User: The target is an extracellular endo-alpha-(1->5)-L-arabinanase C-terminal domain-containing protein from Gammaproteobacteria.

Target sequence: MKQIKMLVIFLIFAAGAAAEGELEGVWELVSGEYVDPKGELVDYQTMKMKSLKIISDSHFSFTSMKGDEFWASGTGKYDFKQGKYTEKLHYNSFGAEPGSEFSFDSKLEGEYWYNSRWDGDKRVEYEVWQRIE

Starting minibinder: MAKMSRATIIYFLMLAGLKKVLKKLKKTPPDSPEGRRLREEARSLYRRAKIAFPEFGETEEGKEIEKYLN

Predicted complex (target, then binder):
Amino acid sequence: MKQIKMLVIFLIFAAGAAAEGELEGVWELVSGEYVDPKGELVDYQTMKMKSLKIISDSHFSFTSMKGDEFWASGTGKYDFKQGKYTEKLHYNSFGAEPGSEFSFDSKLEGEYWYNSRWDGDKRVEYEVWQRIE
Amino acid sequence: MAKMSRATIIYFLMLAGLKKVLKKLKKTPPDSPEGRRLREEARSLYRRAKIAFPEFGETEEGKEIEKYLN
Repeated sequence: MKQIKMLVIFLIFAAGAAAEGELEGVWELVSGEYVDPKGELVDYQTMKMKSLKIISDSHFSFTSMKGDEFWASGTGKYDFKQGKYTEKLHYNSFGAEPGSEFSFDSKLEGEYWYNSRWDGDKRVEYEVWQRIE
Repeated sequence: MAKMSRATIIYFLMLAGLKKVLKKLKKTPPDSPEGRRLREEARSLYRRAKIAFPEFGETEEGKEIEKYLN
């Protein structure tokens, strides 16, 4: 008596395999959260965070507001490869040296763009962006 | 070293900026042109820092800067 075993292969495609240039457009922050310096989780809604990110062929620019007050801005070059989104700052409002890099685990899914930062297995930042152009 | 959120990195960069201006204030005559310019710089930096992170009002650096902004 032979048992036929059906091998079910789950194919998981990481959005991070998306080709360079797919991020071009204008993105609005929908939601997010981060771990603050005290180790507490902060929700972007609690901060009244609003942000717009403009992505060209090779450059990014963002401006973030806390309610009606300016919060932060940055511009520079970006790279989007193999599930990783990296910003290399040229100008910024927060004192980073030119050439500073911020990297995210990144997934593009339709009109939504997801970015995460990790400390080992702990997610310390999560952002959801929605394409408006 | 633990990785941090972008917001936490911005917090520490702003803190470093406050520390730098405070160090200059401490060694500059307050009635000098440089002392007056440094107070204006400190006022601007501290206001923006507190808007971004209200907890800067409770830091030692923030409390100490406030003494110069009167």

Reply: Every structure and outcome here is a computed prediction, not a laboratory measurement.

User: How does p.Thr8Lys + p.Ile10Lys in the binder fare?

Reply: It ranks worse than the starting design, which remains the reference. In the first helix, Lys8 keeps threonine's contact with target Pro37 but loses its hydrogen bond to the Val35 backbone. Lys10 still lies against target Trp71 and Phe94 and adds hydrogen bonds to their backbones, but a charge may be costly on this aromatic surface.

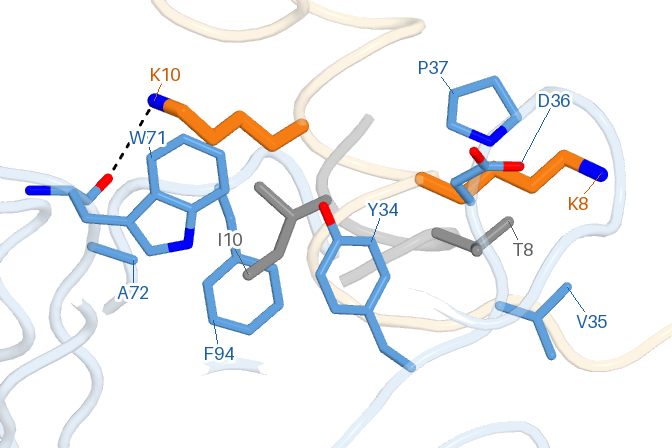
Binder p.Thr8Lys + p.Ile10Lys, with old side chains gray and new ones orange, near target Val35, Pro37, Trp71 and Phe94 in blue. These views use one predicted model apiece and draw its polar contacts as dashes; the description keeps to bonds found in a majority of the models.

User: What about p.Ser5Ile + p.Arg6Leu?

Reply: Predicted binding is weaker, and the binder cannot be placed reliably. In the reference, Ser5 hydrogen-bonds to the target's Val35 backbone, while Arg6 forms salt bridges with target Glu87 and Glu127. Hydrocarbon side chains can supply neither interaction, which may explain the decline.

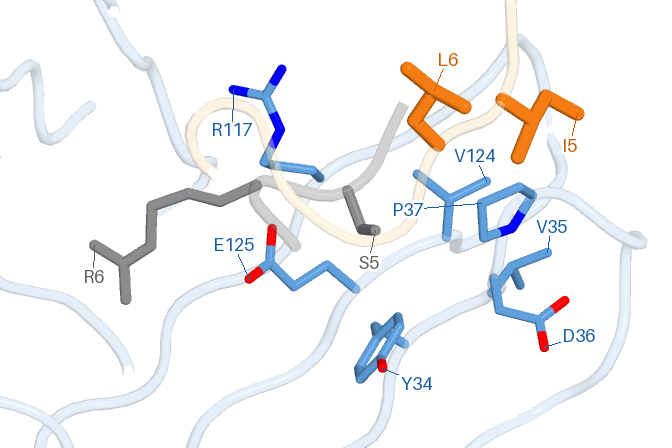
Binder p.Ser5Ile + p.Arg6Leu, overlaid on the reference pose, near target Tyr34, Val35 and Glu125.

User: And p.Met14Leu + p.Ile51Gln + p.Ala52Gly?

Reply: This variant ranks better and becomes the reference. Leu14 settles against target Phe94, which methionine only grazes. At the end of the second helix, Ile51's packing against target Glu69 gives way to a Gln51 hydrogen bond with that residue's backbone, plus packing against Lys66 and Trp71. Binder Gly52 trades alanine's Trp71 contact for a backbone hydrogen bond to target Tyr34, perhaps helped by glycine's flexibility. The credit cannot be divided among them.

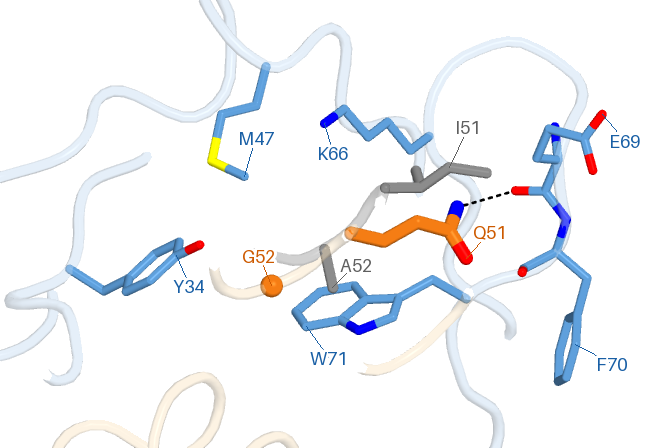
Binder p.Ile51Gln + p.Ala52Gly, with the old binder overlaid on the new pose, near target Tyr34, Lys66, Glu69 and Trp71.

User: What does p.Leu13Val + p.Gln51Phe do?

Reply: It ranks worse than the new reference. The shorter Val13 still touches target Phe94 but meets Gly95 instead of Ala96. Binder Phe51 stays against target Lys66 and Trp71, yet its ring cannot make glutamine's hydrogen bond to the Glu69 backbone, a plausible cost.

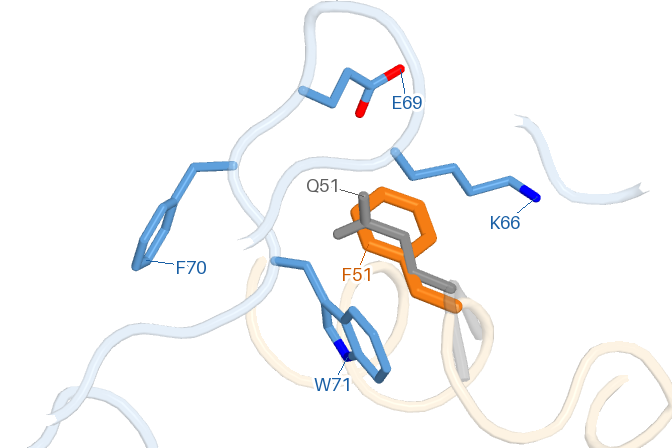
Binder p.Gln51Phe beside target Lys66, Glu69, Phe70 and Trp71.

User: How about p.Ile9Val + p.Leu14Met?

Reply: The ranking is essentially unchanged, so the reference stays. Val9 preserves the contact with target Phe102, and Met14 touches target Trp71 as well as Phe94. Both positions seem to tolerate these conservative hydrophobic swaps.

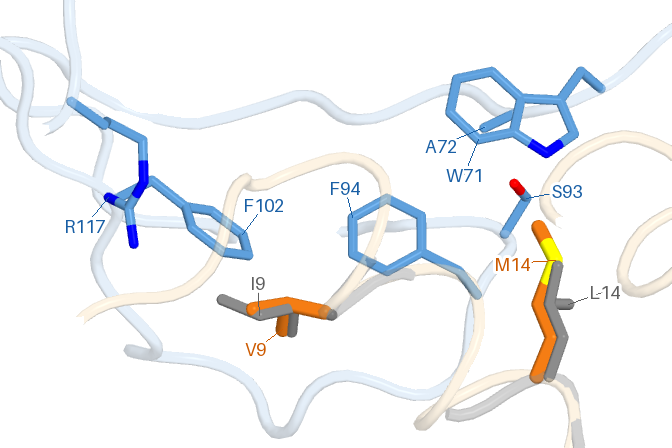
Binder p.Ile9Val + p.Leu14Met near target Trp71, Phe94 and Phe102.

User: What happens with p.Leu14Val + p.Lys50Glu + p.Glu55Met?

Reply: Predicted binding weakens. Val14 still reaches target Phe94. Binder Lys50 only brushes target Lys66, and Glu50 finds no lasting partner. In the third helix, Met55 gives up glutamate's salt bridge to target Lys38. That pairing may be useful even though Glu55 also sits near the target's acidic Asp36 and Glu40.

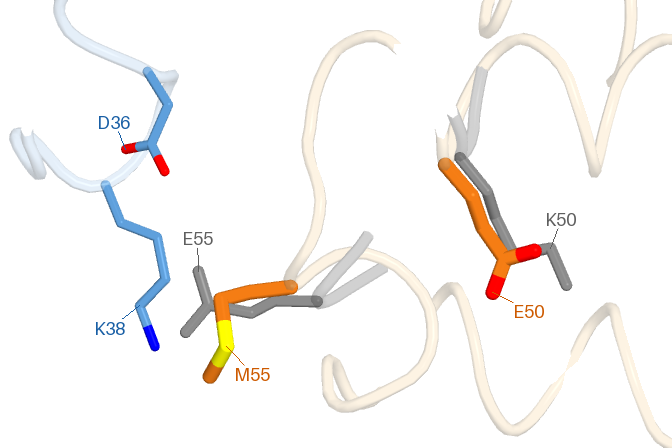
Binder p.Lys50Glu + p.Glu55Met with target Asp36 and Lys38.

User: And p.Met4His + p.Ser5Arg + p.Arg47His?

Reply: That ranks far worse. His4 loses the backbone hydrogen bond to target Arg117, Arg5 loses serine's hold on target Tyr34, Val35 and Glu125, and His47 replaces a salt bridge to target Glu69 with a hydrogen bond and packing. The binder shifts, and its Arg6 separates from target Glu87. Arginine may be too large for position 5.

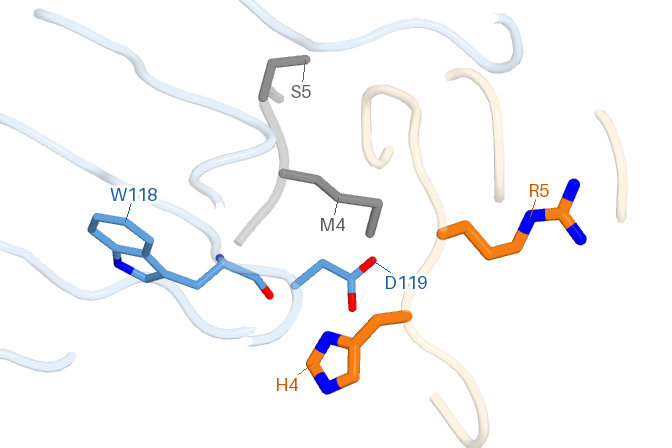
Binder p.Met4His + p.Ser5Arg, with the old binder overlaid on the new pose, near target Trp118 and Asp119.

User: How does p.Leu14Met + p.Glu55Tyr compare?

Reply: It ranks worse. Met14 keeps the contact with target Phe94, but Tyr55 loses the salt bridge to target Lys38, and binder Ser5 loses its bond to the Val35 backbone. Since Met14 is tolerated in an earlier variant, tyrosine is the likelier cause.

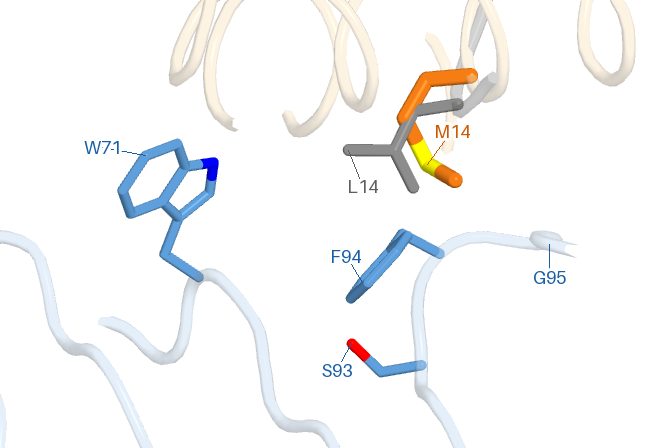
Binder p.Leu14Met near target Trp71 and Phe94.

User: What about p.Lys3Ala + p.Glu55Tyr?

Reply: Again, predicted binding is weaker. Ala3 rests against target Asp119, which lysine scarcely reaches. Tyr55 lies against target Lys38 but cannot pair with its charge. Both tyrosine variants thus suggest that the acid at position 55 is useful, though neither isolates it.

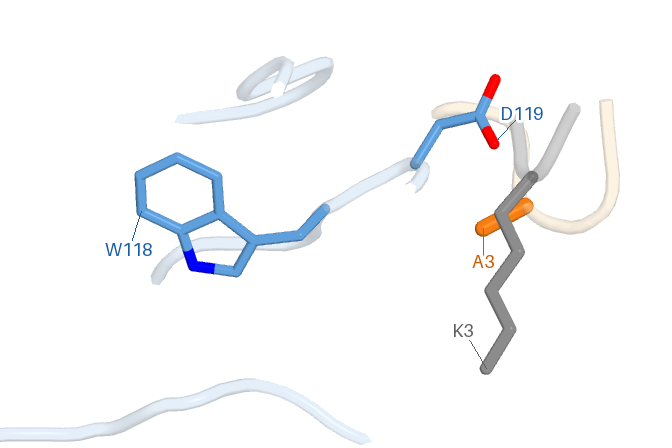
Binder p.Lys3Ala beside target Trp118 and Asp119.

User: And p.Ser5Leu + p.Glu55Trp?

Reply: This one ranks far worse, with no dependable placement from which to read new contacts. It removes both the hydroxyl suited to the target's Val35 backbone and the charge paired with target Lys38. Bulky hydrophobic groups probably fit these polar roles poorly.

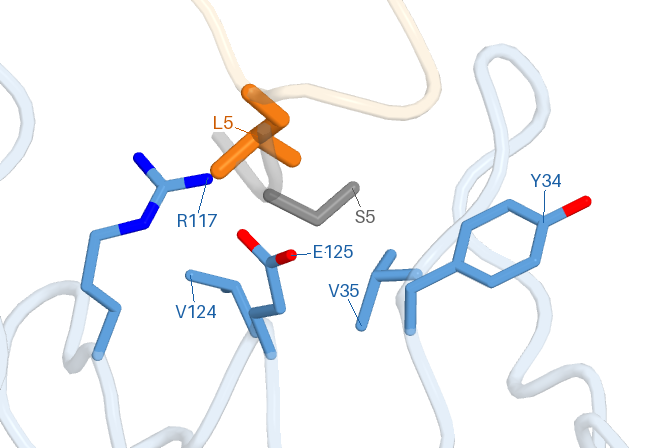
Binder p.Ser5Leu with target Tyr34, Val35 and Glu125.

User: What comes of p.Ile10Ala + p.Leu13Ile + p.Phe53Asp?

Reply: Predicted binding is much weaker. Ala10 retains target Phe94 but no longer reaches Trp71 or Ala72, while binder Ile13 leaves Phe94 and lies against Gly95 and Ala96. In the loop after the second helix, Asp53 gains a salt bridge to target Lys38 but sacrifices phenylalanine's packing along Asp36, Pro37 and Lys38. The lost nonpolar contact probably outweighs the new charge pair.

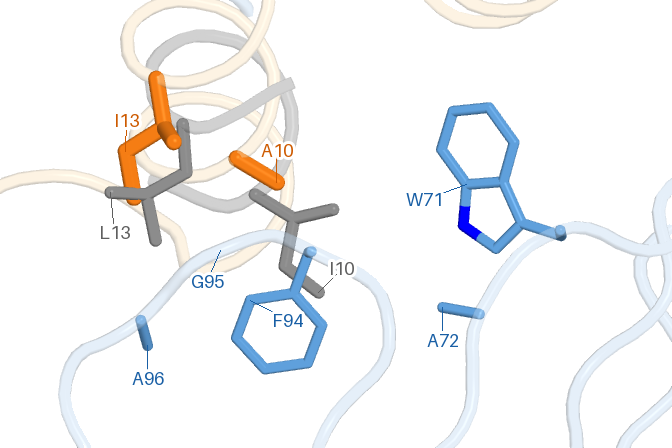
Binder p.Ile10Ala + p.Leu13Ile near target Trp71, Phe94 and Ala96.

User: How about p.Arg6Pro + p.Ile10Phe + p.Phe53Glu?

Reply: It ranks far worse, and the binder's position is uncertain. Proline cannot reproduce Arg6's salt bridge to target Glu87 or its reach to Phe62, Phe102 and Phe104. Binder Phe10 might crowd the site that isoleucine fills, and Glu53 removes the ring covering target Pro37. Any of these could contribute.

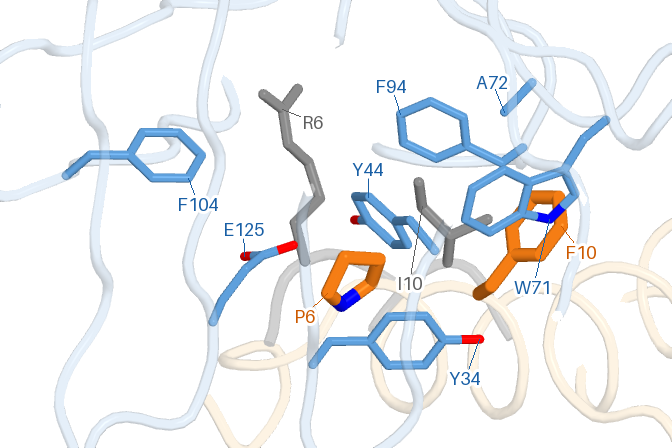
Binder p.Arg6Pro + p.Ile10Phe, overlaid on the reference pose, near target Trp71, Phe94, Phe104 and Glu125.

User: What does p.Ser5Arg + p.Arg6Gln give?

Reply: Weaker predicted binding. Arg5 loses serine's contacts and merely skims target Arg117. Gln6 leaves the target's Glu87 and surrounding phenylalanines for Val35, and the binder shifts. A neutral polar side chain seems unable to hold arginine's site, although the other Arg5 variant also shifts with Arg6 intact.

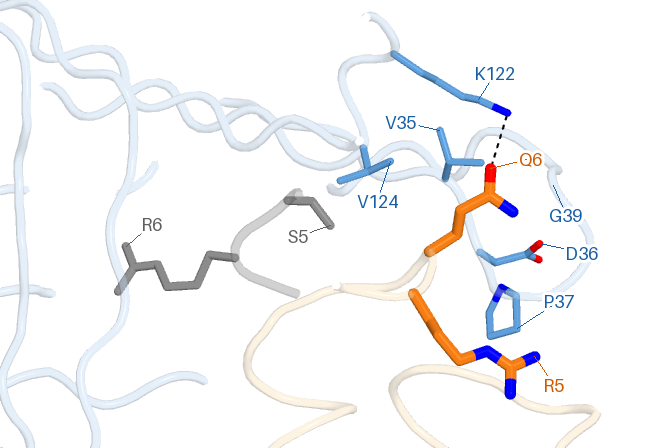
Binder p.Ser5Arg + p.Arg6Gln, with the old binder overlaid on the new pose, near target Val35, Pro37 and Val124.

User: And p.Met4Val + p.Gly52Trp + p.Phe53Trp?

Reply: The variant ranks much worse. Val4 keeps the backbone bond to target Arg117, and Trp53 preserves phenylalanine's packing while adding a hydrogen bond to target Asp36. Trp52 exchanges glycine's bond to target Tyr34 for contact with Trp71 and Ala72. Meanwhile binder Ala7 loses target Trp71 and binder Arg6 loses Phe62 and Glu87, suggesting that the enlarged loop disturbs the first helix.

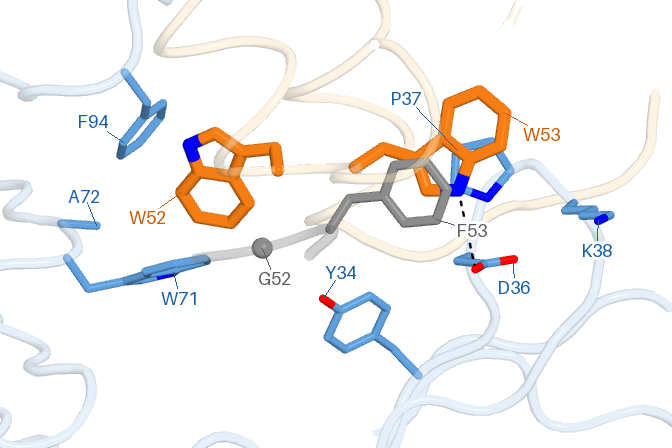
Binder p.Gly52Trp + p.Phe53Trp near target Tyr34, Asp36, Pro37 and Trp71.

User: What about p.Leu13Ile + p.Gly17Arg?

Reply: Predicted binding is stronger, and both substitutions enter the reference. Ile13 keeps target Phe94 and Ala96 and adds Gly95. One helical turn along, where glycine has no stable contact, Arg17 hydrogen-bonds to the target's Phe94 backbone. Better coverage of this target loop apparently outweighs some packing lost elsewhere, including binder Arg6 against target Phe104. Neither substitution is tested alone.

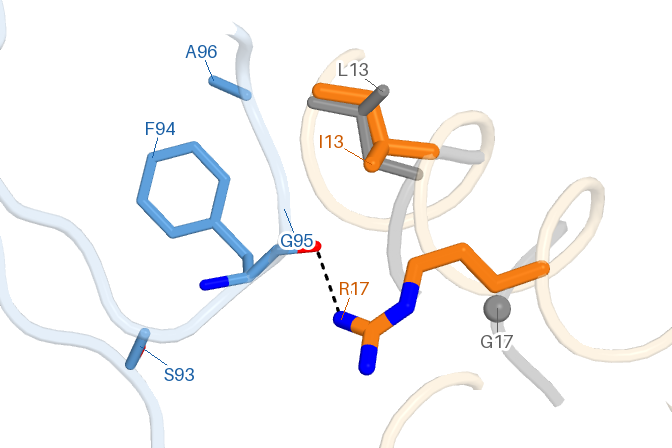
Binder p.Leu13Ile + p.Gly17Arg beside target Ser93, Phe94, Gly95 and Ala96.

User: How does p.Ala7Val + p.Phe12Val + p.Ile13Phe fare?

Reply: Against the updated reference, it ranks far worse. Val7 adds target Tyr44 to alanine's contacts, but Val12 falls short of target Pro37. Phe13 loses target Gly95, and the hydrogen bonds from binder Arg17 and Gly52 disappear. Redistributing bulk along the helix may spoil its fit.

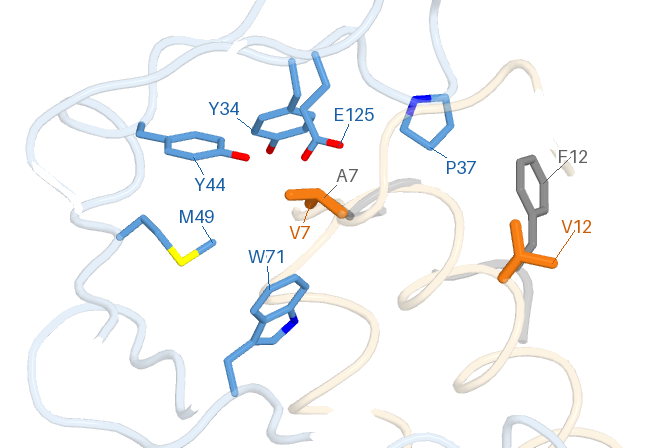
Binder p.Ala7Val + p.Phe12Val near target Tyr34, Pro37, Tyr44 and Trp71.

User: And p.Ile9Val + p.Gly52Ile + p.Glu55Asp?

Reply: It ranks worse. Val9 retains target Phe102, Ile52 keeps the backbone bond to target Tyr34 while adding packing there and on Trp71, and Asp55 makes a salt bridge to target Lys38 that Glu55 lacks in this reference. These contacts do not explain the decline. Losses elsewhere might, as binder Phe12 and Pro54 part from target Pro37 and Met47, respectively.

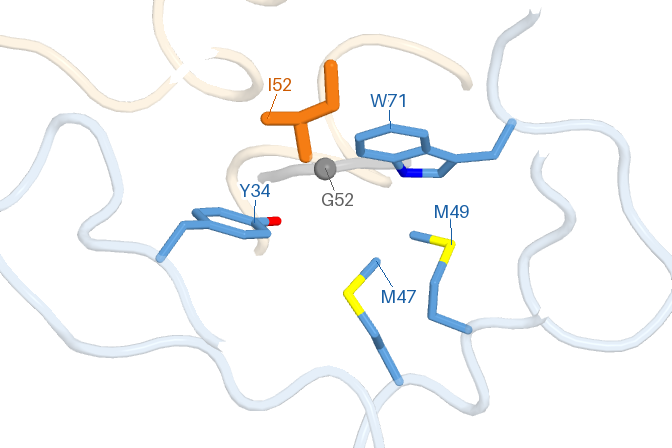
Binder p.Gly52Ile near target Tyr34, Met47, Met49 and Trp71.

User: What happens with p.Ala2Arg + p.Arg6Asn?

Reply: Predicted binding is far weaker. Position 2 hardly meets the target with either side chain. Asn6 keeps the backbone bond to target Glu125 and gains a hydrogen bond to Arg117, but loses the Glu87 salt bridge and the packing against Phe62 and Phe102. The missing length and charge at position 6 are the likely cause.

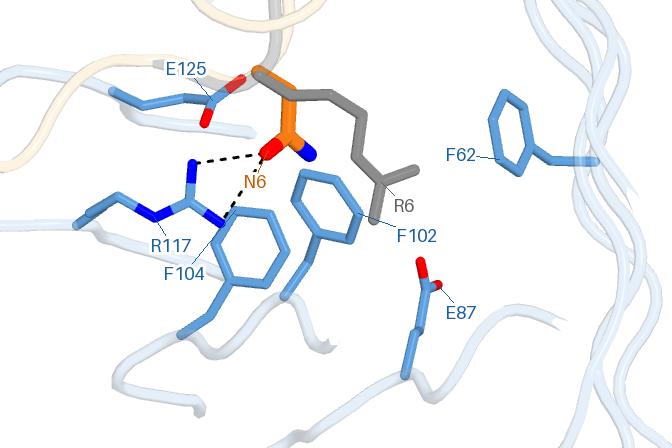
Binder p.Arg6Asn with target Phe62, Glu87, Phe102, Arg117 and Glu125.

User: Which design is best overall, and what does this target want?

Reply: The best carries p.Leu13Ile + p.Met14Leu + p.Gly17Arg + p.Ile51Gln + p.Ala52Gly. It ranks far better than the start, and its interface is predicted with confidence.

Final sequence: MAKMSRATIIYFILLARLKKVLKKLKKTPPDSPEGRRLREEARSLYRRAKQGFPEFGETEEGKEIEKYLN

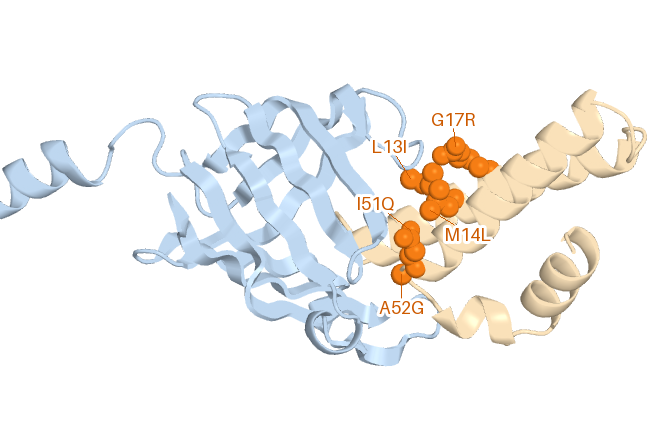
The final complex, with the target pale blue, the binder pale orange and side chains that differ from the start as orange spheres.

The predictions favor a binder anchored around the start of its first helix: a small, polar Ser5 at the target's Val35 backbone, and a long, positive Arg6 reaching target Glu87 beside Phe62 and Phe102. Along that helix, they favor a small Ala7, aliphatic residues at 9, 10, 13 and 14 against target Phe102 and the Phe94 loop, and Thr8, Tyr11 and Phe12 around target Pro37. Binder Arg17 adds a hydrogen-bond donor long enough to reach the Phe94 backbone.

Further along the binder, they favor Arg47 paired with target Glu69, a polar Gln51 bonding to the target backbone, a compact Gly52 by target Tyr34 and an aromatic Phe53 over target Pro37. Glu55 seems worth keeping, although its salt bridge is absent from the final model.

Because every variant combines substitutions, these preferences are inferences. The predictions argue against replacing Arg6, adding bulk at 5 or 52, putting a charge at 10 or 53, and shrinking the hydrophobic side chains at 10 or 12.